An arginine on a strand of centromere protein V from Thoracicalcarea marks this site, meeting a histidine, an aspartate and a leucine from the light chain of an antibody Fv. Nothing here is measured: structures and binding effects alike are computed predictions.

Target, possibly a single domain of the protein: MRLRIVLRLDAEGKRKHKGGCDCGQVRYEVIAPTQVTAIECSCESCSKRQARYFPVPADQFRLVQGHGHLSTFGAGTARHSFCSTCGVQSFFIPAGGDNDVVGVMPHCLDPGTMKKVKTERRDASKSPPPSRAR

Starting Fv: VH: EVKLHQSGAELVNPGASVKISCKAPGYIPTSSNFEWVKQRPGHGLEWIGEIFTRYGKKNYNEKFKDKATFTADTSSNTAYMQLSSLTSDDSAVYYCAKYDYDYWGQGTTVTVSS VL: DIELTQSPSSMYASLGERVTITCKASQDINEFINWFQQKPGKSPKTLIYHADLLDDGVPSRFSGSGSGQDYSLIISSLEFEDMGIYYCLQNYDVPYTFGGGTKLELK

Predicted structure:
């Protein structure tokens, strides 16, 4: 059973989740709880992407496939990545961080490991906090 | 133990073609790729290529570009590799793999009579 | 194409011994490397992916390390069932390529 390593991480309330884009070229792993709070910002840019994500520390995220199949762009301090074949943004680097945080899209995780996603809506008129890793 | 299921061994004449199938169980995500690997006795492992079944994206090793052709049936989670214009150099065990190499097929032995 | 130079091509080791197998890439592959074990007559089995991540169900005596062009597979204390052939594979860029293999035999 492959779950023994993940079960040891359960002592900290975390386990391994796998995810990626729709076509399968971009694949990653993230160490995170089985219940997370996702952030949904109402600003125009986030609305156009339907961005709903939860932050993780960068050392709990590993891109395991698809390095050469990502397209990226940035504006300000945010860096957006998407699969160059299917267009799916399955993760990104949120604005206001120092690149030690990765935003993970919970709808891009493979089924079976994430148990609950609670959504926290953020009003764009209030400006988001500088860091979303917490 | 559940693995990918490959079609049976093939004994064929030079110049013929064969088509190897590789079926994944339904619990393996269809959004993952199928990988194809060749192993000749004494030659180790060679990557032939891969197919990403949802969008039909294929990546071939240039060495096999004129030898191998990938197709897939997403509804049955099955990939196919056709090998054409067979020679004795094509005699090998052919493996498929899926889901970041977590699952391997049992191998399909192709023997080209000379 | 990215070449992987795997060393040694074969080796003998005693039970309990620490074993190290190396794989050198012809360019920086940014830790996109996997390690496999193959026993006679069997399919390959994944041990390590992305340089140092242990696949599920693989004994903790196996580990991976490295960065840039230089990578290693380590067996901290050799057991009898560890005999077989080991391969590295880079999945940084297509075509993906395997190392030449290392045959590990009991001394």
């Amino acid at each position: 059973m492959r779950l023994r390593i993940v079960l040891r991480l359960d002592a900290e309330g975390k386990r391994k989740h796998k995810g990626g884009c729709d076509c399968g070229q971009v694949r990653y792993e993230v160490i995170a709880p089985t219940q997370v709070t996702a952030i949904e910002c109402s600003c125009e840019s986030c609305s156009k992407r339907q961005a709903r994500y939860f932050p993780v520390p960068a050392d709990q995220f590993r891109l395991v496939q698809g390095h050469g199949h990502l397209s990226t762009f940035g504006a300000g301090t945010a860096r957006h990545s998407f699969c160059s074949t299917c267009g799916v943004q399955s993760f990104f680097i949120p604005a206001g961080g120092d690149n030690d945080v990765v935003g993970v899209m919970p709808h891009c995780l493979d089924p079976g490991t994430m148990k609950k996603v609670k959504t926290e809506r953020r009003d764009a008129s209030k400006s988001p906090p500088p860091s979303r890793a917490r | 133990e559940v693995k990918l299921h490959q079609s049976g061994a093939e004994l064929v004449n030079p110049g013929a073609s064969v088509k190897i199938s590789c079926k994944a169980p339904g619990y393996i995500p269809t959004s993952s790729n199928f990988e194809w690997v060749k192993q000749r006795p004494g030659h180790g492992l060679e990557w032939i290529g891969e197919i990403f079944t949802r969008y039909g994206k294929k990546n071939y090793n240039e060495k096999f570009k004129d030898k191998a052709t990938f197709t897939a049936d997403t509804s049955s989670n099955t990939a196919y590799m056709q090998l054409s214009s067979l020679t004795s150099d094509d005699s090998a065990v052919y493996y498929c793999a899926k889901y970041d190499y977590d699952y391997w097929g049992q191998g399909t032995t192709v023997t080209v009579s000379s | 194409d990215i070449e992987l130079t795997q060393s040694p091509s074969s080796m003998y080791a005693s039970l309990g011994e620490r074993v190290t197998i190396t794989c050198k890439a012809s360019q920086d592959i940014n830790e996109f490397i996997n390690w496999f074990q193959q026993k006679p007559g069997k399919s390959p089995k994944t041990l390590i992916y992305h340089a140092d991540l242990l696949d599920d169900g693989v004994p903790s005596r196996f580990s991976g390390s490295g960065s840039g062009q230089d990578y290693s597979l380590i067996i901290s204390s050799l057991e009898f069932e560890d005999m077989g052939i080991y391969y590295c594979l880079q999945n940084y860029d297509v075509p993906y390529t395997f190392g030449g293999g290392t045959k590990l035999e009991l001394k």

Numbering is sequential along each chain. Antibody residues are labelled heavy or light, and all others belong to the target. The light chain lies along Arg62 to His67, while heavy CDR-H2 covers the Asp22 to Gln25 loop. Each trial is compared with the template, the best design so far.

The first trial combines heavy F52L, R54K and Y99G, and the calculation shows no preference, so the template stays. Heavy Leu52 trades Gly24 for Cys23 and Thr85, heavy Lys54 keeps the salt bridge to Asp22, and heavy Gly99 gives up Lys18 and Asp110. The antibody shifts, gaining a hydrogen bond to Thr85 but losing salt bridges to Lys16 and Lys18.

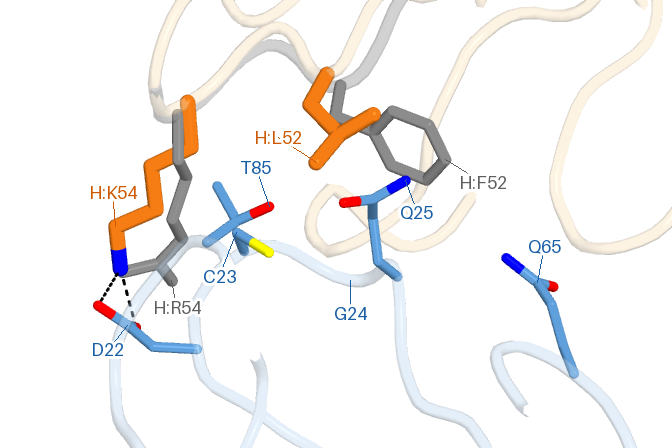
Heavy F52L and R54K near Asp22, Gln25 and Thr85, with old side chains gray, new ones orange and target residues blue. Dashes in these pictures mark polar contacts in a single prediction; the description keeps to bonds found in a majority of the models.

Heavy Y101R, in CDR-H3, strengthens the modelled interaction and is carried forward. The tyrosine had no lasting contact, whereas the arginine hydrogen-bonds to Gln65, as light Asn91 and light Tyr96 now do too. Better engagement of this polar side chain probably explains the gain.

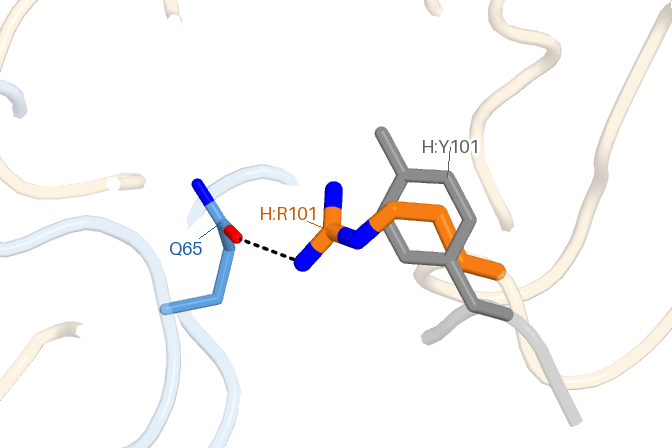
Heavy Y101R with Gln65.

Heavy Y55H and D100P with light D52E rank far lower and are dropped. Heavy His55 loses Asp22 and Cys86, and heavy Pro100 leaves Gln65, though light Glu52 still pairs with Arg62. The antibody moves, and CDR-H3 loses hydrogen bonds to Arg27, Gln65 and Asp110. No single substitution can be blamed.

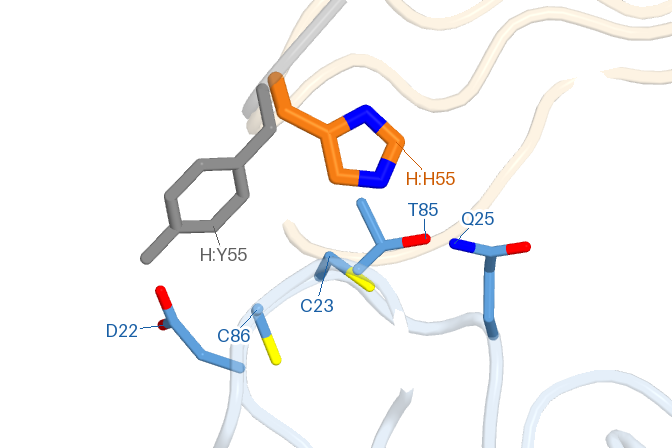
Heavy Y55H near Asp22, Cys23, Thr85 and Cys86.

Light Y92R, in CDR-L3, leaves the ranking essentially unchanged and is not kept. Arginine rests against His67 as tyrosine did, suggesting that this contact does not require a ring.

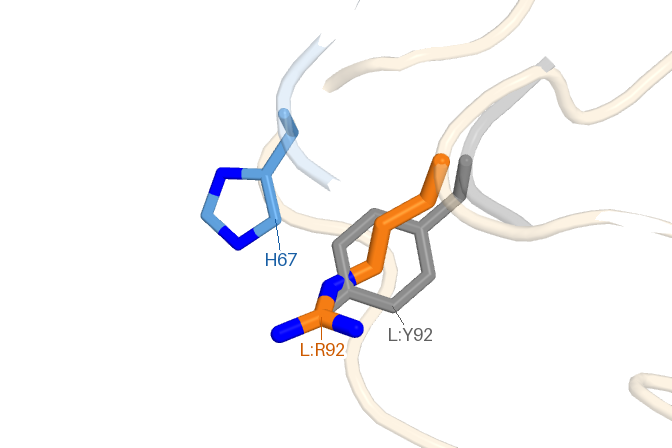
Light Y92R with His67.

Heavy R54K, now alone, is favored by the calculation and joins the template. Lysine preserves the packing and salt bridge with Asp22 but lacks arginine's hydrogen bond to that residue's backbone. The contacts do not explain the improvement.

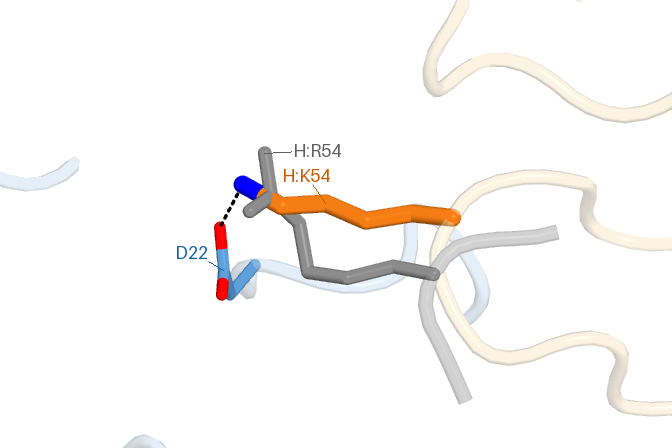
Heavy R54K with Asp22.

With light L53E, in CDR-L2, the design is much less likely to bind, by the model, and the template stands. Leucine's packing against Arg62 becomes a salt bridge, and heavy Tyr99 loses its bond to Asp110. Light Asp52 already pairs with Arg62, so another carboxylate may crowd like charges while removing useful nonpolar cover.

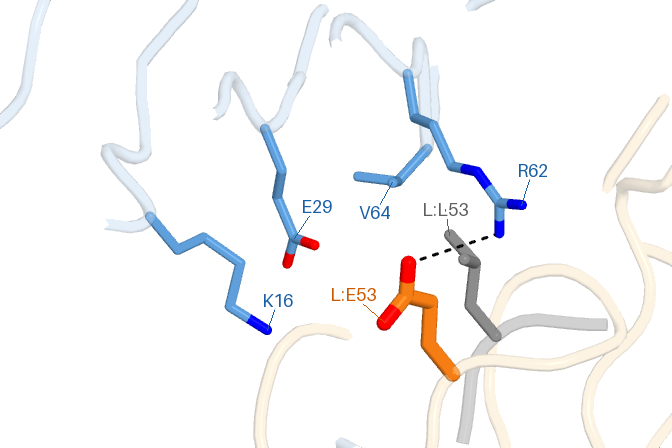
Light L53E near Lys16, Glu29, Arg62 and Val64.

Heavy Y55F weakens the modelled interaction and is set aside. The ring still lies against Asp22, Cys23 and Cys86, but cannot hydrogen-bond to Asp22. This points to the hydroxyl as the valuable part; histidine at this position also lacked that bond.

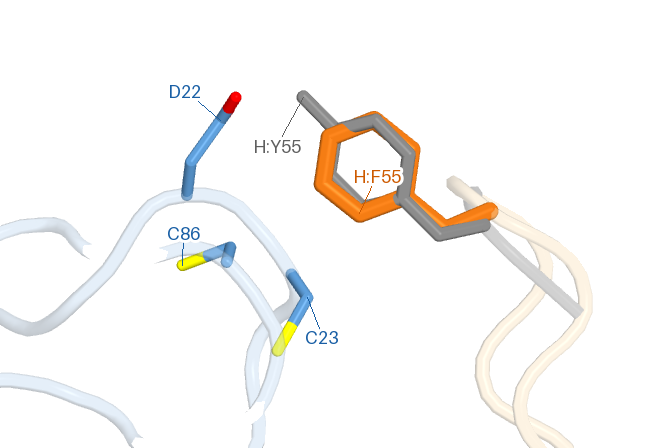
Heavy Y55F with Asp22, Cys23 and Cys86.

The framework substitution light Y49I makes no real difference to the ranking and is not adopted. Isoleucine keeps contact with Val64 but loses tyrosine's hydrogen bonds to Lys16 and Glu29. New bonds from heavy Ser31 to Asp22 may compensate.

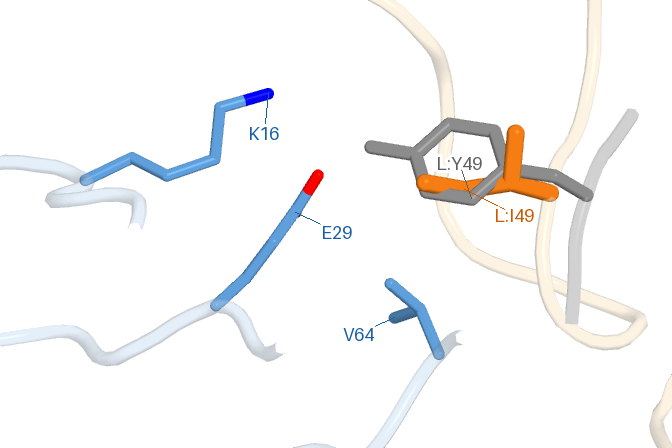
Light Y49I near Lys16, Glu29 and Val64.

Light H50I is strongly disfavored by the calculation and is discarded. The CDR-L2 histidine hydrogen-bonds to Arg62 and the Leu63 backbone while lying against Arg62 and Val64. Isoleucine retains only Val64, so this stretch of strand seems to need a polar partner.

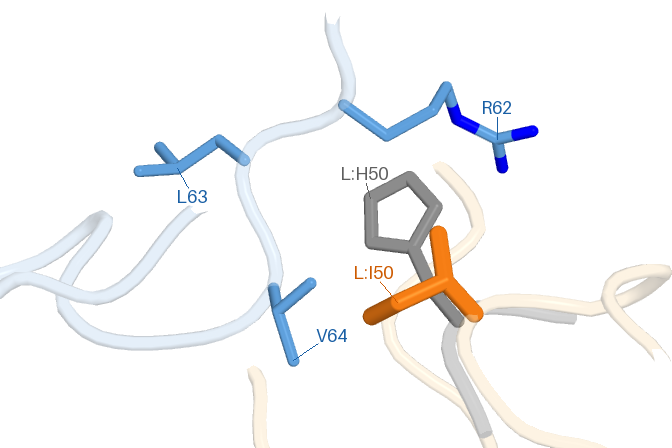
Light H50I with Arg62, Leu63 and Val64.

Light F32L, in CDR-L1, ranks level with the template, which stays. Leucine covers Val64 and His67 but no longer reaches Leu63. A backbone hydrogen bond to Gly68 appears, while bonds to Asp110 and the Arg62 backbone go. A smaller hydrophobic side chain appears adequate.

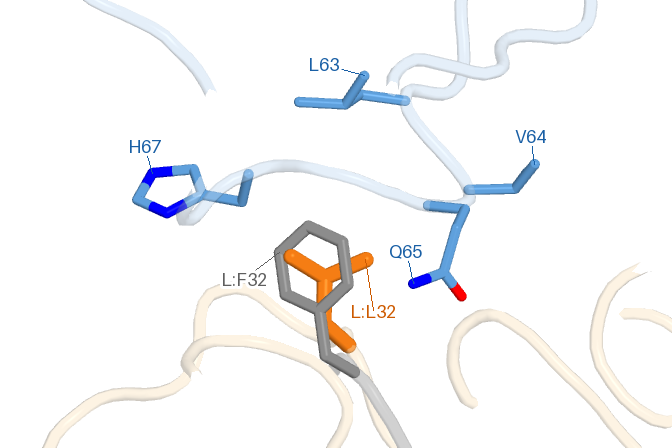
Light F32L near Leu63, Val64 and His67.

Light V94D ranks higher and enters the template. Valine in this CDR-L3 position only grazes His69, whereas aspartate hydrogen-bonds to it, and light Tyr92 gains a backbone bond to His67. A carboxylate is a good acceptor for histidine and plausibly secures this loop.

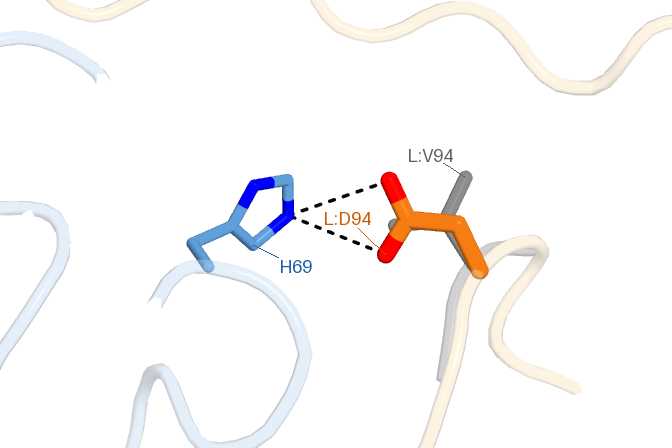
Light V94D with His69.

Heavy K57R and R101L with light F32S are heavily disfavored and go no further. The original residues contact Thr85, Gln65 and the patch of Leu63, Val64 and His67, respectively. The variant cannot be placed reliably on the target, so its contacts are unknown. Lost hydrogen bonding and hydrophobic cover are possible causes.

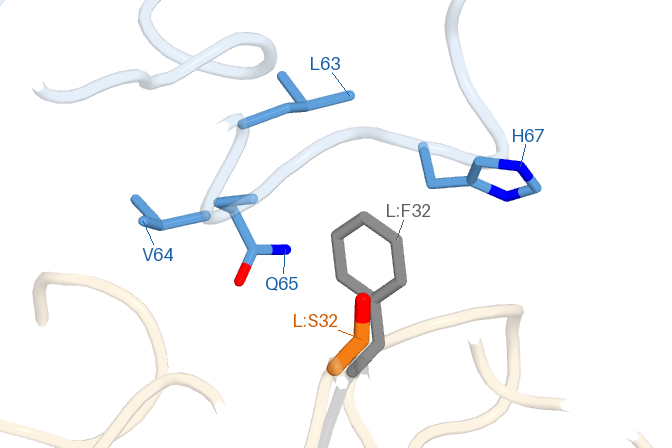
Light F32S, overlaid on the template's pose, near Leu63, Val64 and His67.

With heavy P29L and D100L plus light F32M, the modelled interaction gets stronger, and the set is carried forward. Neither leucine holds a lasting contact, and heavy Asp100's packing against Gln65 disappears. Flexible light Met32 keeps the phenylalanine's partners and adds Gln65. Heavy Ser32, heavy Asn59 and heavy Tyr99 gain hydrogen bonds to the Cys23 backbone, His69 and the Gly24 backbone, respectively, while heavy Arg101 lets go of Gln65. The credit cannot be divided among the substitutions.

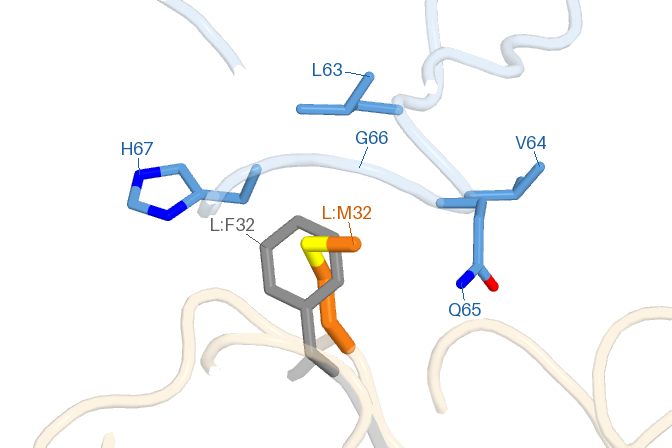
Light F32M along Leu63 to His67.

Heavy S32Y, in CDR-H1, is neither favored nor disfavored and is left out. Tyrosine merely brushes Asp22 and Cys23 and loses serine's bond to the Cys23 backbone, which therefore looks dispensable.

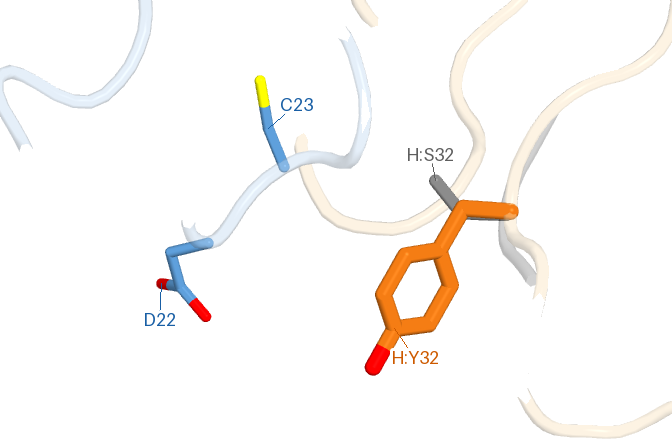
Heavy S32Y near Asp22 and Cys23.

Heavy F52R makes the modelled interaction much weaker, so the template is retained. Phenylalanine lies over Gly24 and Gln25. Arginine leaves Gly24 and bonds to the Cys23 backbone, while heavy Ser32 and heavy Tyr55 lose their Cys23 contacts and heavy Asn59 loses its bond to Gln25. A long, charged side chain seems to disturb its neighbors here, whereas leucine was part of a neutral combination.

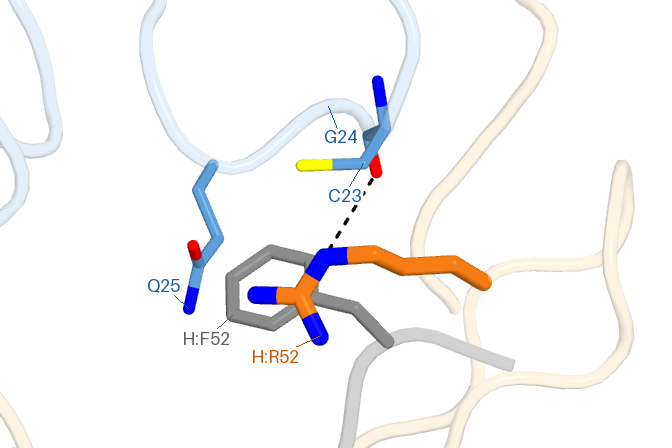
Heavy F52R with Cys23, Gly24 and Gln25.

Light L54F has no appreciable effect on the ranking and is not taken up. The ring reaches Arg4 where leucine had no regular partner, but this peripheral contact apparently adds little.

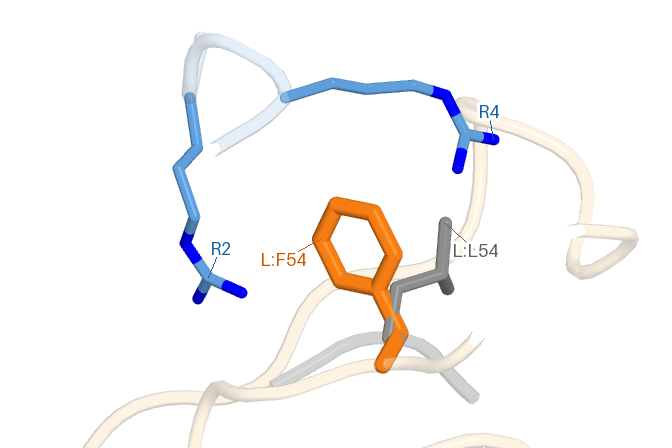
Light L54F near Arg2 and Arg4.

Heavy Y99F with light Y49F and Y92R ranks lower, and the template holds. Packing survives at each position, but hydrogen bonds are lost to the Gly24 backbone, to Lys16 and Glu29, and to His67, respectively. Their combined loss may explain the drop. No one substitution is implicated, since each of these tyrosines was replaced in an earlier neutral trial.

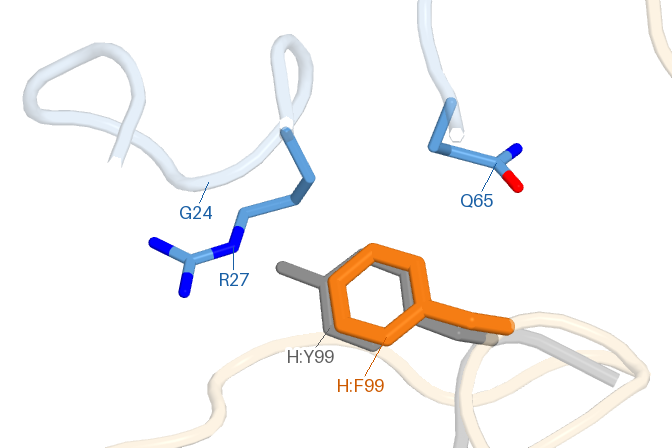
Heavy Y99F with Gly24, Arg27 and Gln65.

The best design carries heavy P29L, R54K, D100L and Y101R with light F32M and V94D. It ranks far higher than the start, and its interface is predicted with confidence.

Final Fv: VH: EVKLHQSGAELVNPGASVKISCKAPGYILTSSNFEWVKQRPGHGLEWIGEIFTKYGKKNYNEKFKDKATFTADTSSNTAYMQLSSLTSDDSAVYYCAKYLRDYWGQGTTVTVSS VL: DIELTQSPSSMYASLGERVTITCKASQDINEMINWFQQKPGKSPKTLIYHADLLDDGVPSRFSGSGSGQDYSLIISSLEFEDMGIYYCLQNYDDPYTFGGGTKLELK

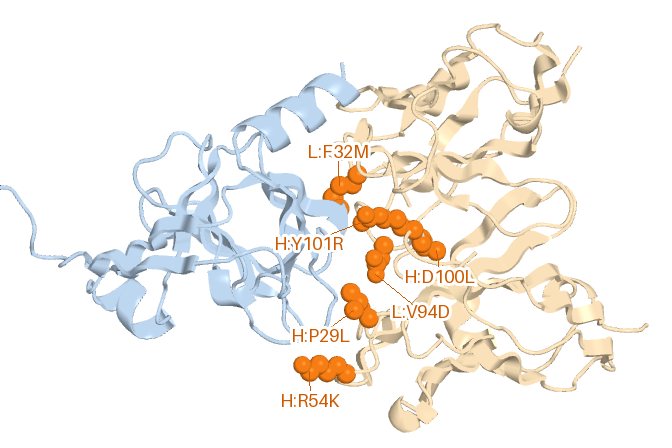
The final complex, with the target pale blue, the antibody pale orange and side chains that differ from the start as orange spheres.

At the Asp22 to Gln25 loop, the predictions favor an uncharged, hydrophobic heavy Phe52, a positive heavy Lys54 and the hydroxyl of heavy Tyr55. Around Arg62, they favor hydrogen bonding from light His50, a salt bridge from light Asp52 and nonpolar cover from light Leu53. The Val64 patch accepts several hydrophobic side chains at light position 32, with methionine in the best design.

Gln65 and His69 suit polar partners: light Asn91 and light Tyr96 for the former, light Asp94 for the latter. Arginine is favored over tyrosine at heavy position 101, although it ends up paired with Glu29, close to the like charges of Lys16 and Lys18, rather than bonded to Gln65.

The calculations argue against arginine at heavy position 52, glutamate at light position 53, isoleucine at light position 50 and removing the hydroxyl of heavy Tyr55. They also caution against giving up several tyrosine hydrogen bonds at once, or assuming that a new salt bridge will repay the packing it replaces.